# Mutations in a minibinder against Nitrososphaerota riboflavin kinase

The target was riboflavin kinase from Nitrososphaerota.

Target sequence: MNLLNLKERLLIFLAQSGAYTKSLNMSTSTIAQHLGTSQQSASRILIQLEQNGYIEKIIVGKTTLIRLTNKGLEELRSLYVILKSIFEKPMEIVLEGRVFSGLGEGFYYISLPQYFEQIRERVGFTPYPGTLNIQLLSKDSIENRMLLERIADIPIDGFTNGQRTYGGAKCIKALFNGEQEAALIFVERTHYGKDVVEVIAPVYLRGKYNLRDGDKVFLKITLKTSTQNNNVLNAEAK

Starting binder sequence: QRFNPNLTGLEVAQHYFEYLLKKGDKEEMDALFEKIKDVESDEDYEELYEEMEEEGLFDEEFKEFAEEQ

Computed backbone of the complex, before any changes:
């Protein structure tokens, strides 16, 4: 009946029991009963989750408490977003922020032939040579940006050109101010924090929207699902 | 001296790159890349703007293109 492996089921059970806000006194026998497995198997799974950094054990006197780590919670949150996008339509994620000027690094690396050509081929538009830098305004936008970086689905491969090695990147398609085709680009070797997002587009965004540093903008990301792939069936019928 | 004092040096270089891309002028795109690869600051881009203008790189077609952006 269950499609999830025992590790995933245990991680979910711990979260359902509140192990993300506090440490729990939960026995291996309780875990084994819930999972429908032996205490030895439950103990082994707990050890594996701890070794991989998904939970931590805290010893208080004779008692061992169990708590989800940030890594464990974020793994579950990523799974939640993926599953939600399958069953709910469409899922939209919004980032809000203000434009700021960088040091011109976006122009340099977007104009490199190996990045430029991969963006054109894989993202699907010829980019204006540069990035628009956006300082995110709220905790919600920063959390959304961190999630989007984890789930970004368009890889840009790193490369070497003579004396220098360039890191990779990931892109995810977006609508700038809800209308203009764009993408977020998450560069592996960025100097920016998690409160910044870099935007590429096939047009000069500052000119099109008459943007100045400090102007408020937003990005809308729509997560697609398998039910939205009805176009695949139509294309096959051609 | 500048044909458009409202554009920064970075913006002019970006517009020039896009202009050259539309013209298919690969040799000038390579030359532009060689000029920008060692730029480290906004001040360097401002100097580059002046150097490129003094070299006569901005023809009238480019100036019209840049004004439309």

All structures and outcomes described here were predicted by computation, and none was measured in an experiment.

## Q14Y

Q14Y, in the binder's first helix, was expected to reduce affinity sharply. Gln14 had rested against target Phe107 and Tyr128 and formed a hydrogen bond to the backbone of target Pro129. With tyrosine, the binder could not be placed reliably, perhaps because the ring was too bulky and could not reproduce that bond. The starting design remained the running best.

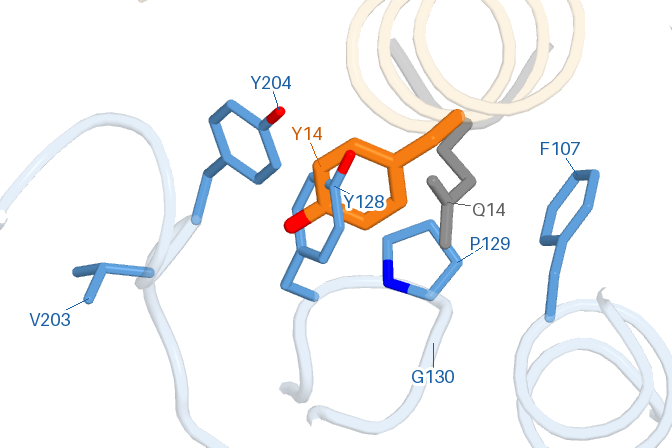
Q14Y overlaid on the earlier pose near target Phe107, Tyr128 and Pro129, with the old side chain gray, the new one orange and target residues blue. Dashes in these pictures mark polar contacts in a single prediction; the description keeps to bonds found in a majority of the models.

## L21P

The predicted effect of L21P was negative. Leu21, further along the first helix, had made a hydrophobic contact with target Phe116, whereas the proline design had no dependable binding orientation. Proline lacks a backbone amide hydrogen and may have distorted the helix. The mutation was dropped.

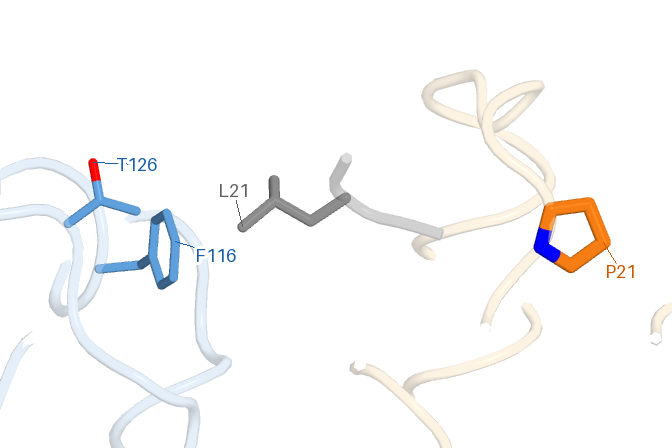
L21P overlaid on the earlier pose, beside target Phe116 and Thr126.

## L21M

L21M was expected to enhance affinity. Methionine preserved the contact with target Phe116 and also reached Thr126, while binder Glu18 gained a contact with target Pro129. A longer, flexible side chain that suits a helix probably adapted better to this surface. This design became the running best.

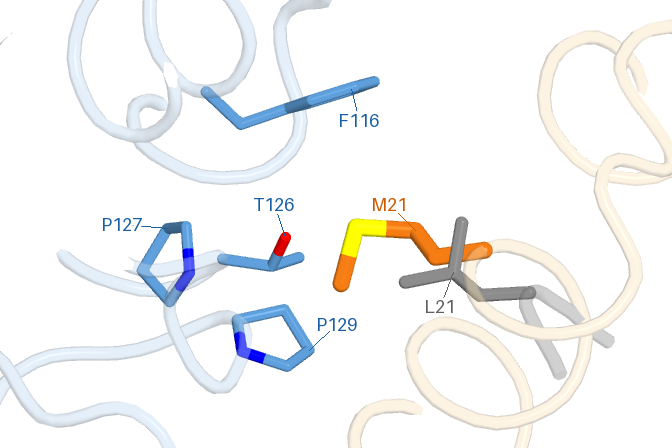
L21M with target Phe116, Thr126, Pro127 and Pro129.

## Q14L

Added to L21M, Q14L was predicted to be harmful. The binder adopted a different orientation, in which Leu14 met target Ser111, Pro113 and Phe116 instead of Phe107, Tyr128 and Pro129. Leucine is close to glutamine in size, but its side chain cannot form hydrogen bonds, which suggested that the amide had helped to position the helix. Gln14 was retained.

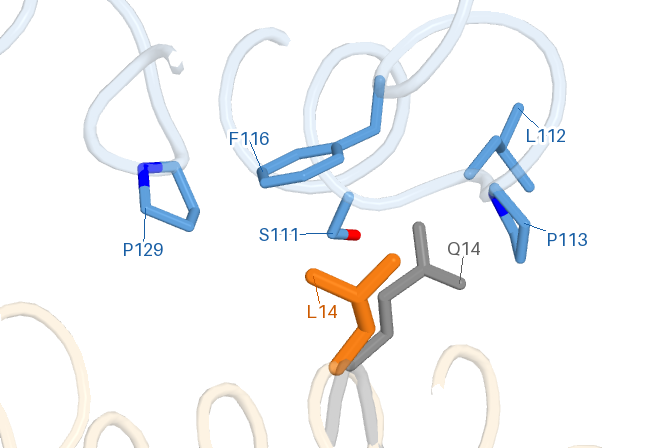
Q14L near target Ser111, Pro113 and Phe116, with the old binder overlaid on the new pose.

## K26R+F33W

Together, K26R+F33W in the second helix had a strongly negative predicted effect. Binder Lys26 had made no persistent target contact, while Phe33 had leaned against target Tyr108 and Leu112. The new design yielded no reliable complex and was set aside. Crowding by the larger tryptophan ring was plausible, but neither mutation was tested alone.

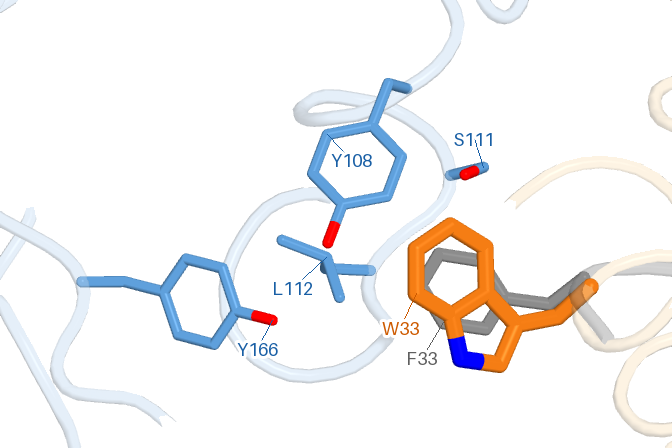
F33W overlaid on the earlier pose, near target Tyr108, Ser111 and Leu112.

## E11D

A large loss of affinity was predicted for E11D. Glu11, in the first helix, had formed a hydrogen bond to target Tyr204, but aspartate found no lasting partner. The binder shifted, separating its Gln14 and His15 from target Tyr128 and its Met21 from target Thr126. Since the charge was unchanged, the shorter reach was the likely cause. Glu11 stayed.

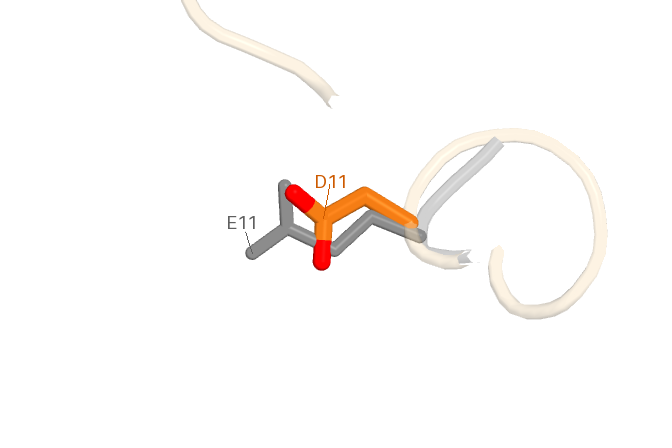
E11D with the old binder overlaid on the new pose and no target residue near enough to draw.

## Q14G

Q14G was predicted to be very harmful and was not kept. Glycine removed the side chain that had touched target Phe107 and Tyr128 and bonded to the Pro129 backbone, and the binder's placement became uncertain. Glycine's flexibility may also have loosened the first helix.

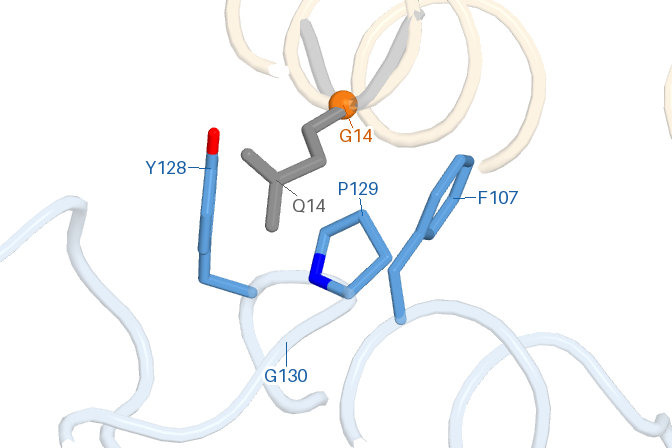
Q14G overlaid on the earlier pose, with target Phe107, Tyr128 and Pro129.

## E11Y

E11Y was expected to reduce affinity. The hydrogen bond to target Tyr204 disappeared, and the binder settled in another orientation where Tyr11 had no consistent contact. A hydroxyl on a rigid, neutral ring apparently could not stand in for the flexible carboxylate. The running best was unchanged.

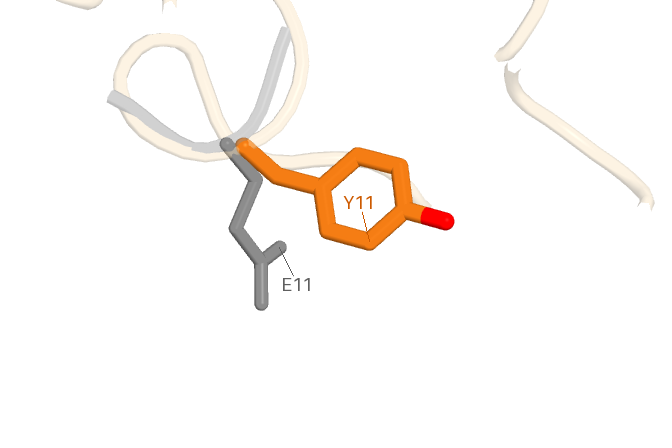
E11Y with the old binder overlaid on the new pose and no target residue within drawing range.

## E11R

For E11R, the predicted effect was strongly negative. Glutamate could accept a hydrogen bond from the hydroxyl of target Tyr204, whereas arginine is a longer, positively charged donor. That mismatch may explain why no convincing complex emerged. The mutation was discarded.

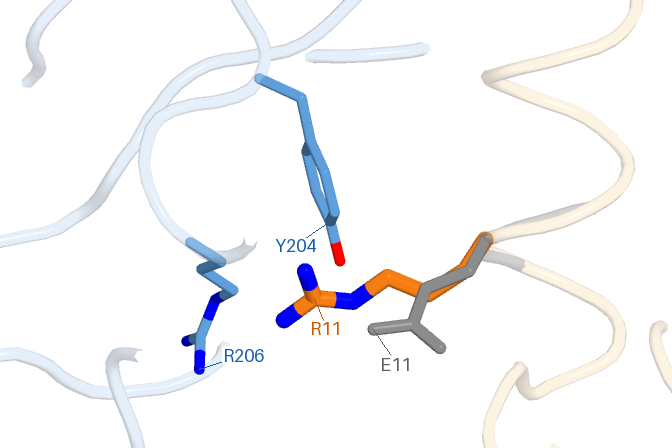
E11R overlaid on the earlier pose, near target Tyr204 and Arg206.

## Q14I

Q14I was expected to reduce affinity greatly, so the running best stood. No binding orientation could be assigned with confidence. Isoleucine could not replace glutamine's bond to the backbone of target Pro129, and its branch near the main chain may have fitted poorly beside target Phe107 and Tyr128.

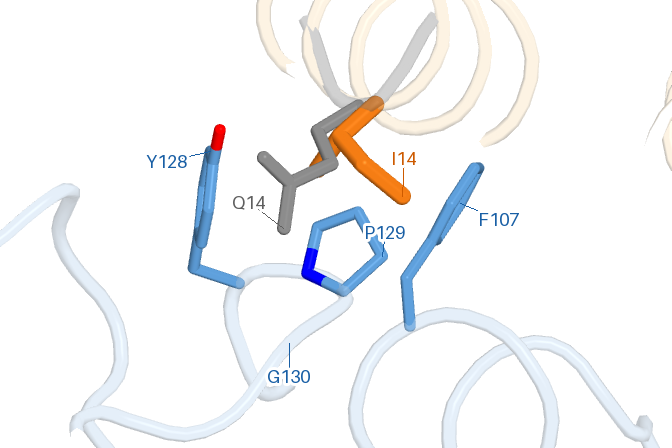
Q14I overlaid on the earlier pose, beside target Phe107, Tyr128 and Pro129.

## Q14V

Q14V was predicted to be highly harmful and was dropped. Valine, shorter and also branched, left the complex poorly defined. Aromatic, aliphatic and minimal replacements had now all fared worse than Gln14. The simplest inference was that the site needed an amide able to reach the backbone of target Pro129.

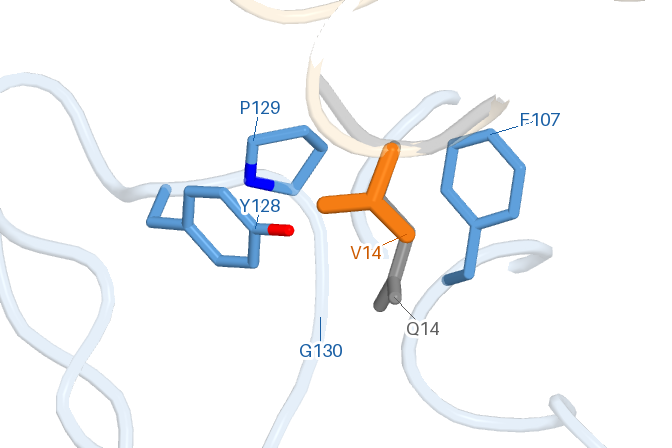
Q14V overlaid on the earlier pose, with target Phe107, Tyr128, Pro129 and Gly130.

## Y45A

Y45A, in the third helix, had a large negative predicted effect. Tyr45 had joined binder residues from the other helices around target Phe107, and without its ring the binder had no reliable placement. Alanine probably left a gap there, and may also have weakened the binder's own core. Tyr45 was kept.

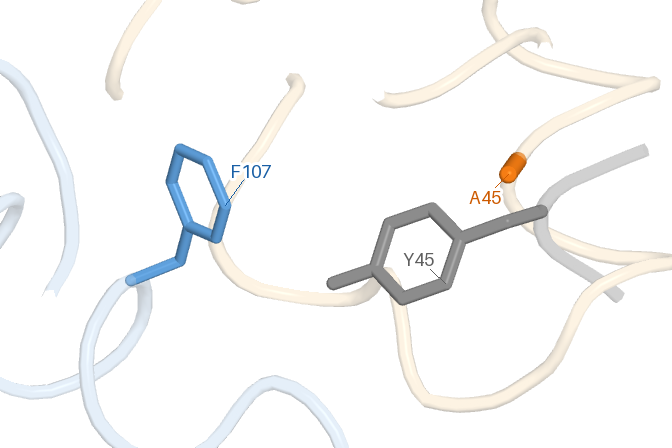
Y45A beside target Phe107.

## E18A

E18A, in the first helix, was expected to enhance affinity greatly. Alanine touched target Tyr128 and Pro129 just as glutamate had. Elsewhere, binder Phe33 gained a contact with target Ser111, and binder Met21 lost its contact with target Thr126. A methyl group presumably covered this largely nonpolar patch without crowding it or burying a charge. The running best now carried L21M+E18A.

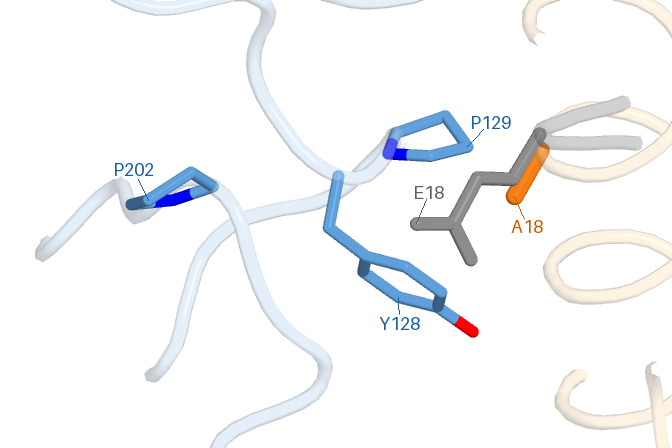
E18A with target Tyr128, Pro129 and Pro202.

## L10I+F33R

The combination L10I+F33R was predicted to be helpful. In the first helix, Ile10 only grazed target Gly104 and Phe107, against which leucine had rested. Arg33 kept phenylalanine's contacts with target Tyr108, Ser111 and Leu112, extended to Pro113 and formed a hydrogen bond to the Ser111 backbone. Binder Ile36 also came into contact with target Tyr108.

Arginine's long stem and polar tip offered a plausible explanation, although the contributions of the two mutations could not be separated. Both were carried into the running best.

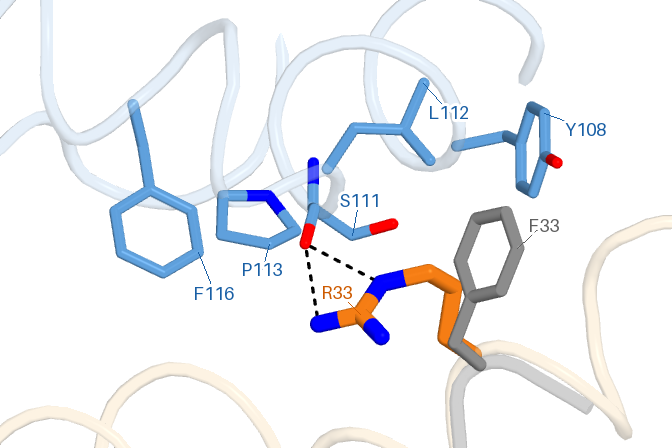
F33R with target Tyr108, Ser111, Leu112 and Pro113.

## E11F

The predicted effect of E11F was negative. Phenylalanine lay against target Arg206, giving up glutamate's hydrogen bond and close contact with Tyr204, while binder Met29 reached target Phe116. These new contacts apparently did not compensate for the lost polar interaction, and Glu11 remained.

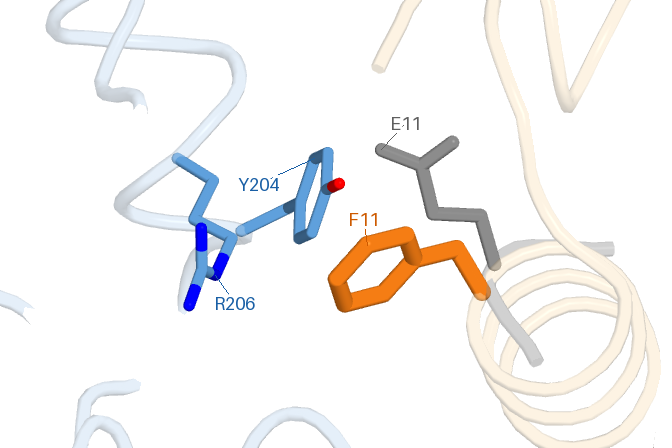
E11F near target Tyr204 and Arg206.

## K26P

K26P was predicted to be harmless but brought no clear gain, and it was not carried forward. Neither lysine nor proline engaged the target consistently. The position lay near the start of the second helix, where proline is often more easily accommodated than further along.

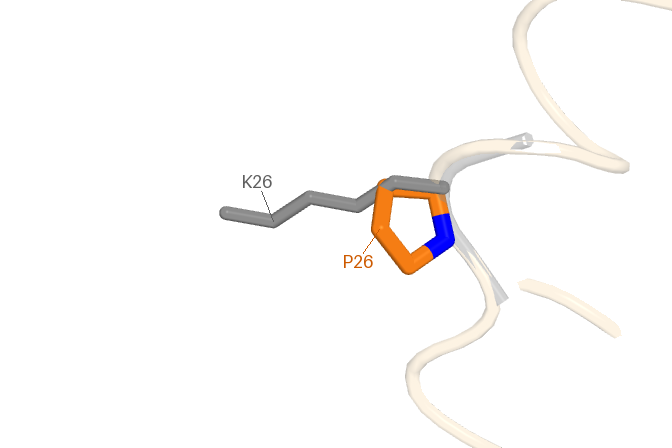
K26P, with no target residue close enough to show.

## A18L

A18L was expected to reduce affinity. Leucine still touched target Tyr128 and Pro129. Binder Leu7 gained a contact with target Tyr204 and binder Gln14 a hydrogen bond to target Tyr128, but binder Met21 parted from target Pro129. Because alanine outranked both glutamate and leucine, small size seemed to matter here beyond the absence of charge. Ala18 was retained.

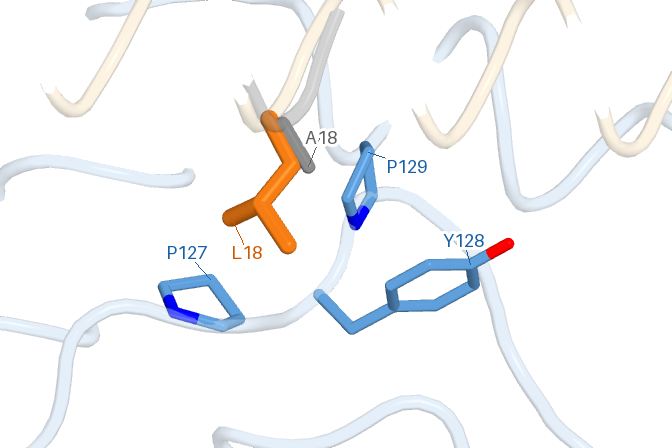
A18L with target Pro127, Tyr128 and Pro129.

## K37L

K37L, in the second helix, left predicted affinity about the same. Both side chains lay against target Tyr108, suggesting that this contact relied on hydrocarbon surface more than on charge. The running best kept Lys37.

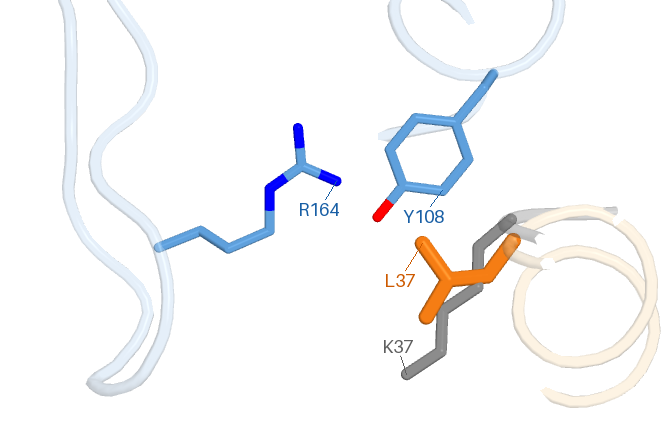
K37L near target Tyr108 and Arg164.

## L10I+E18A+L21M+F33R

The best design overall carried L10I+E18A+L21M+F33R. It was predicted to bind far better than the start, and its interface was modelled with confidence.

Final binder sequence: QRFNPNLTGIEVAQHYFAYLMKKGDKEEMDALREKIKDVESDEDYEELYEEMEEEGLFDEEFKEFAEEQ

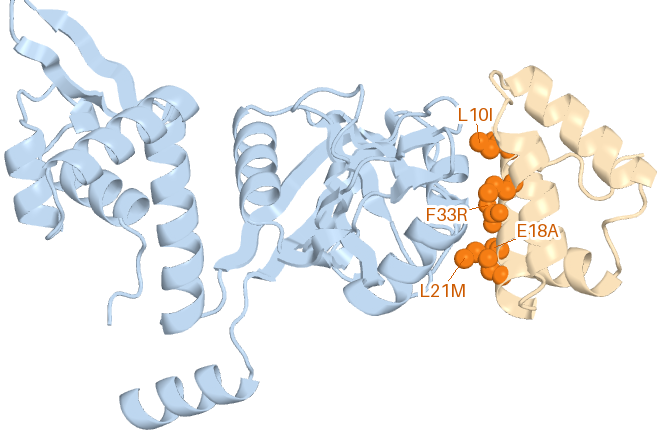
The whole final complex, with the target pale blue, the binder pale orange and the side chains of L10I+E18A+L21M+F33R as orange spheres.

## What this target wants from a binder

The predictions favored precisely placed polar groups on the binder's first helix. Glu11 bonded to target Tyr204 and Gln14 to the backbone of target Pro129, and each outranked every replacement tried. Binder His15 bonded to target Tyr128 but was never varied. Further along, the preference was for small alanine at position 18, against target Tyr128 and Pro129, and flexible, nonpolar methionine at 21, against target Phe116 and Pro129.

The favored design also surrounded target Phe107 with binder Ala13, Gln14, Phe17, Ile36 and Tyr45, and the aromatic ring at 45 was strongly preferred to alanine. On the second helix, Arg33 combined contact along target Tyr108, Leu112 and Pro113 with a bond to the Ser111 backbone, though its predicted benefit was seen only alongside Ile10. Binder positions 26 and 37 tolerated proline and leucine, respectively.

The predictions argued against shortening Glu11, reversing its charge or making it aromatic, and against removing the amide at 14 or the ring at 45. They also disfavored larger side chains at 18, proline at 21 and the combination K26R+F33W.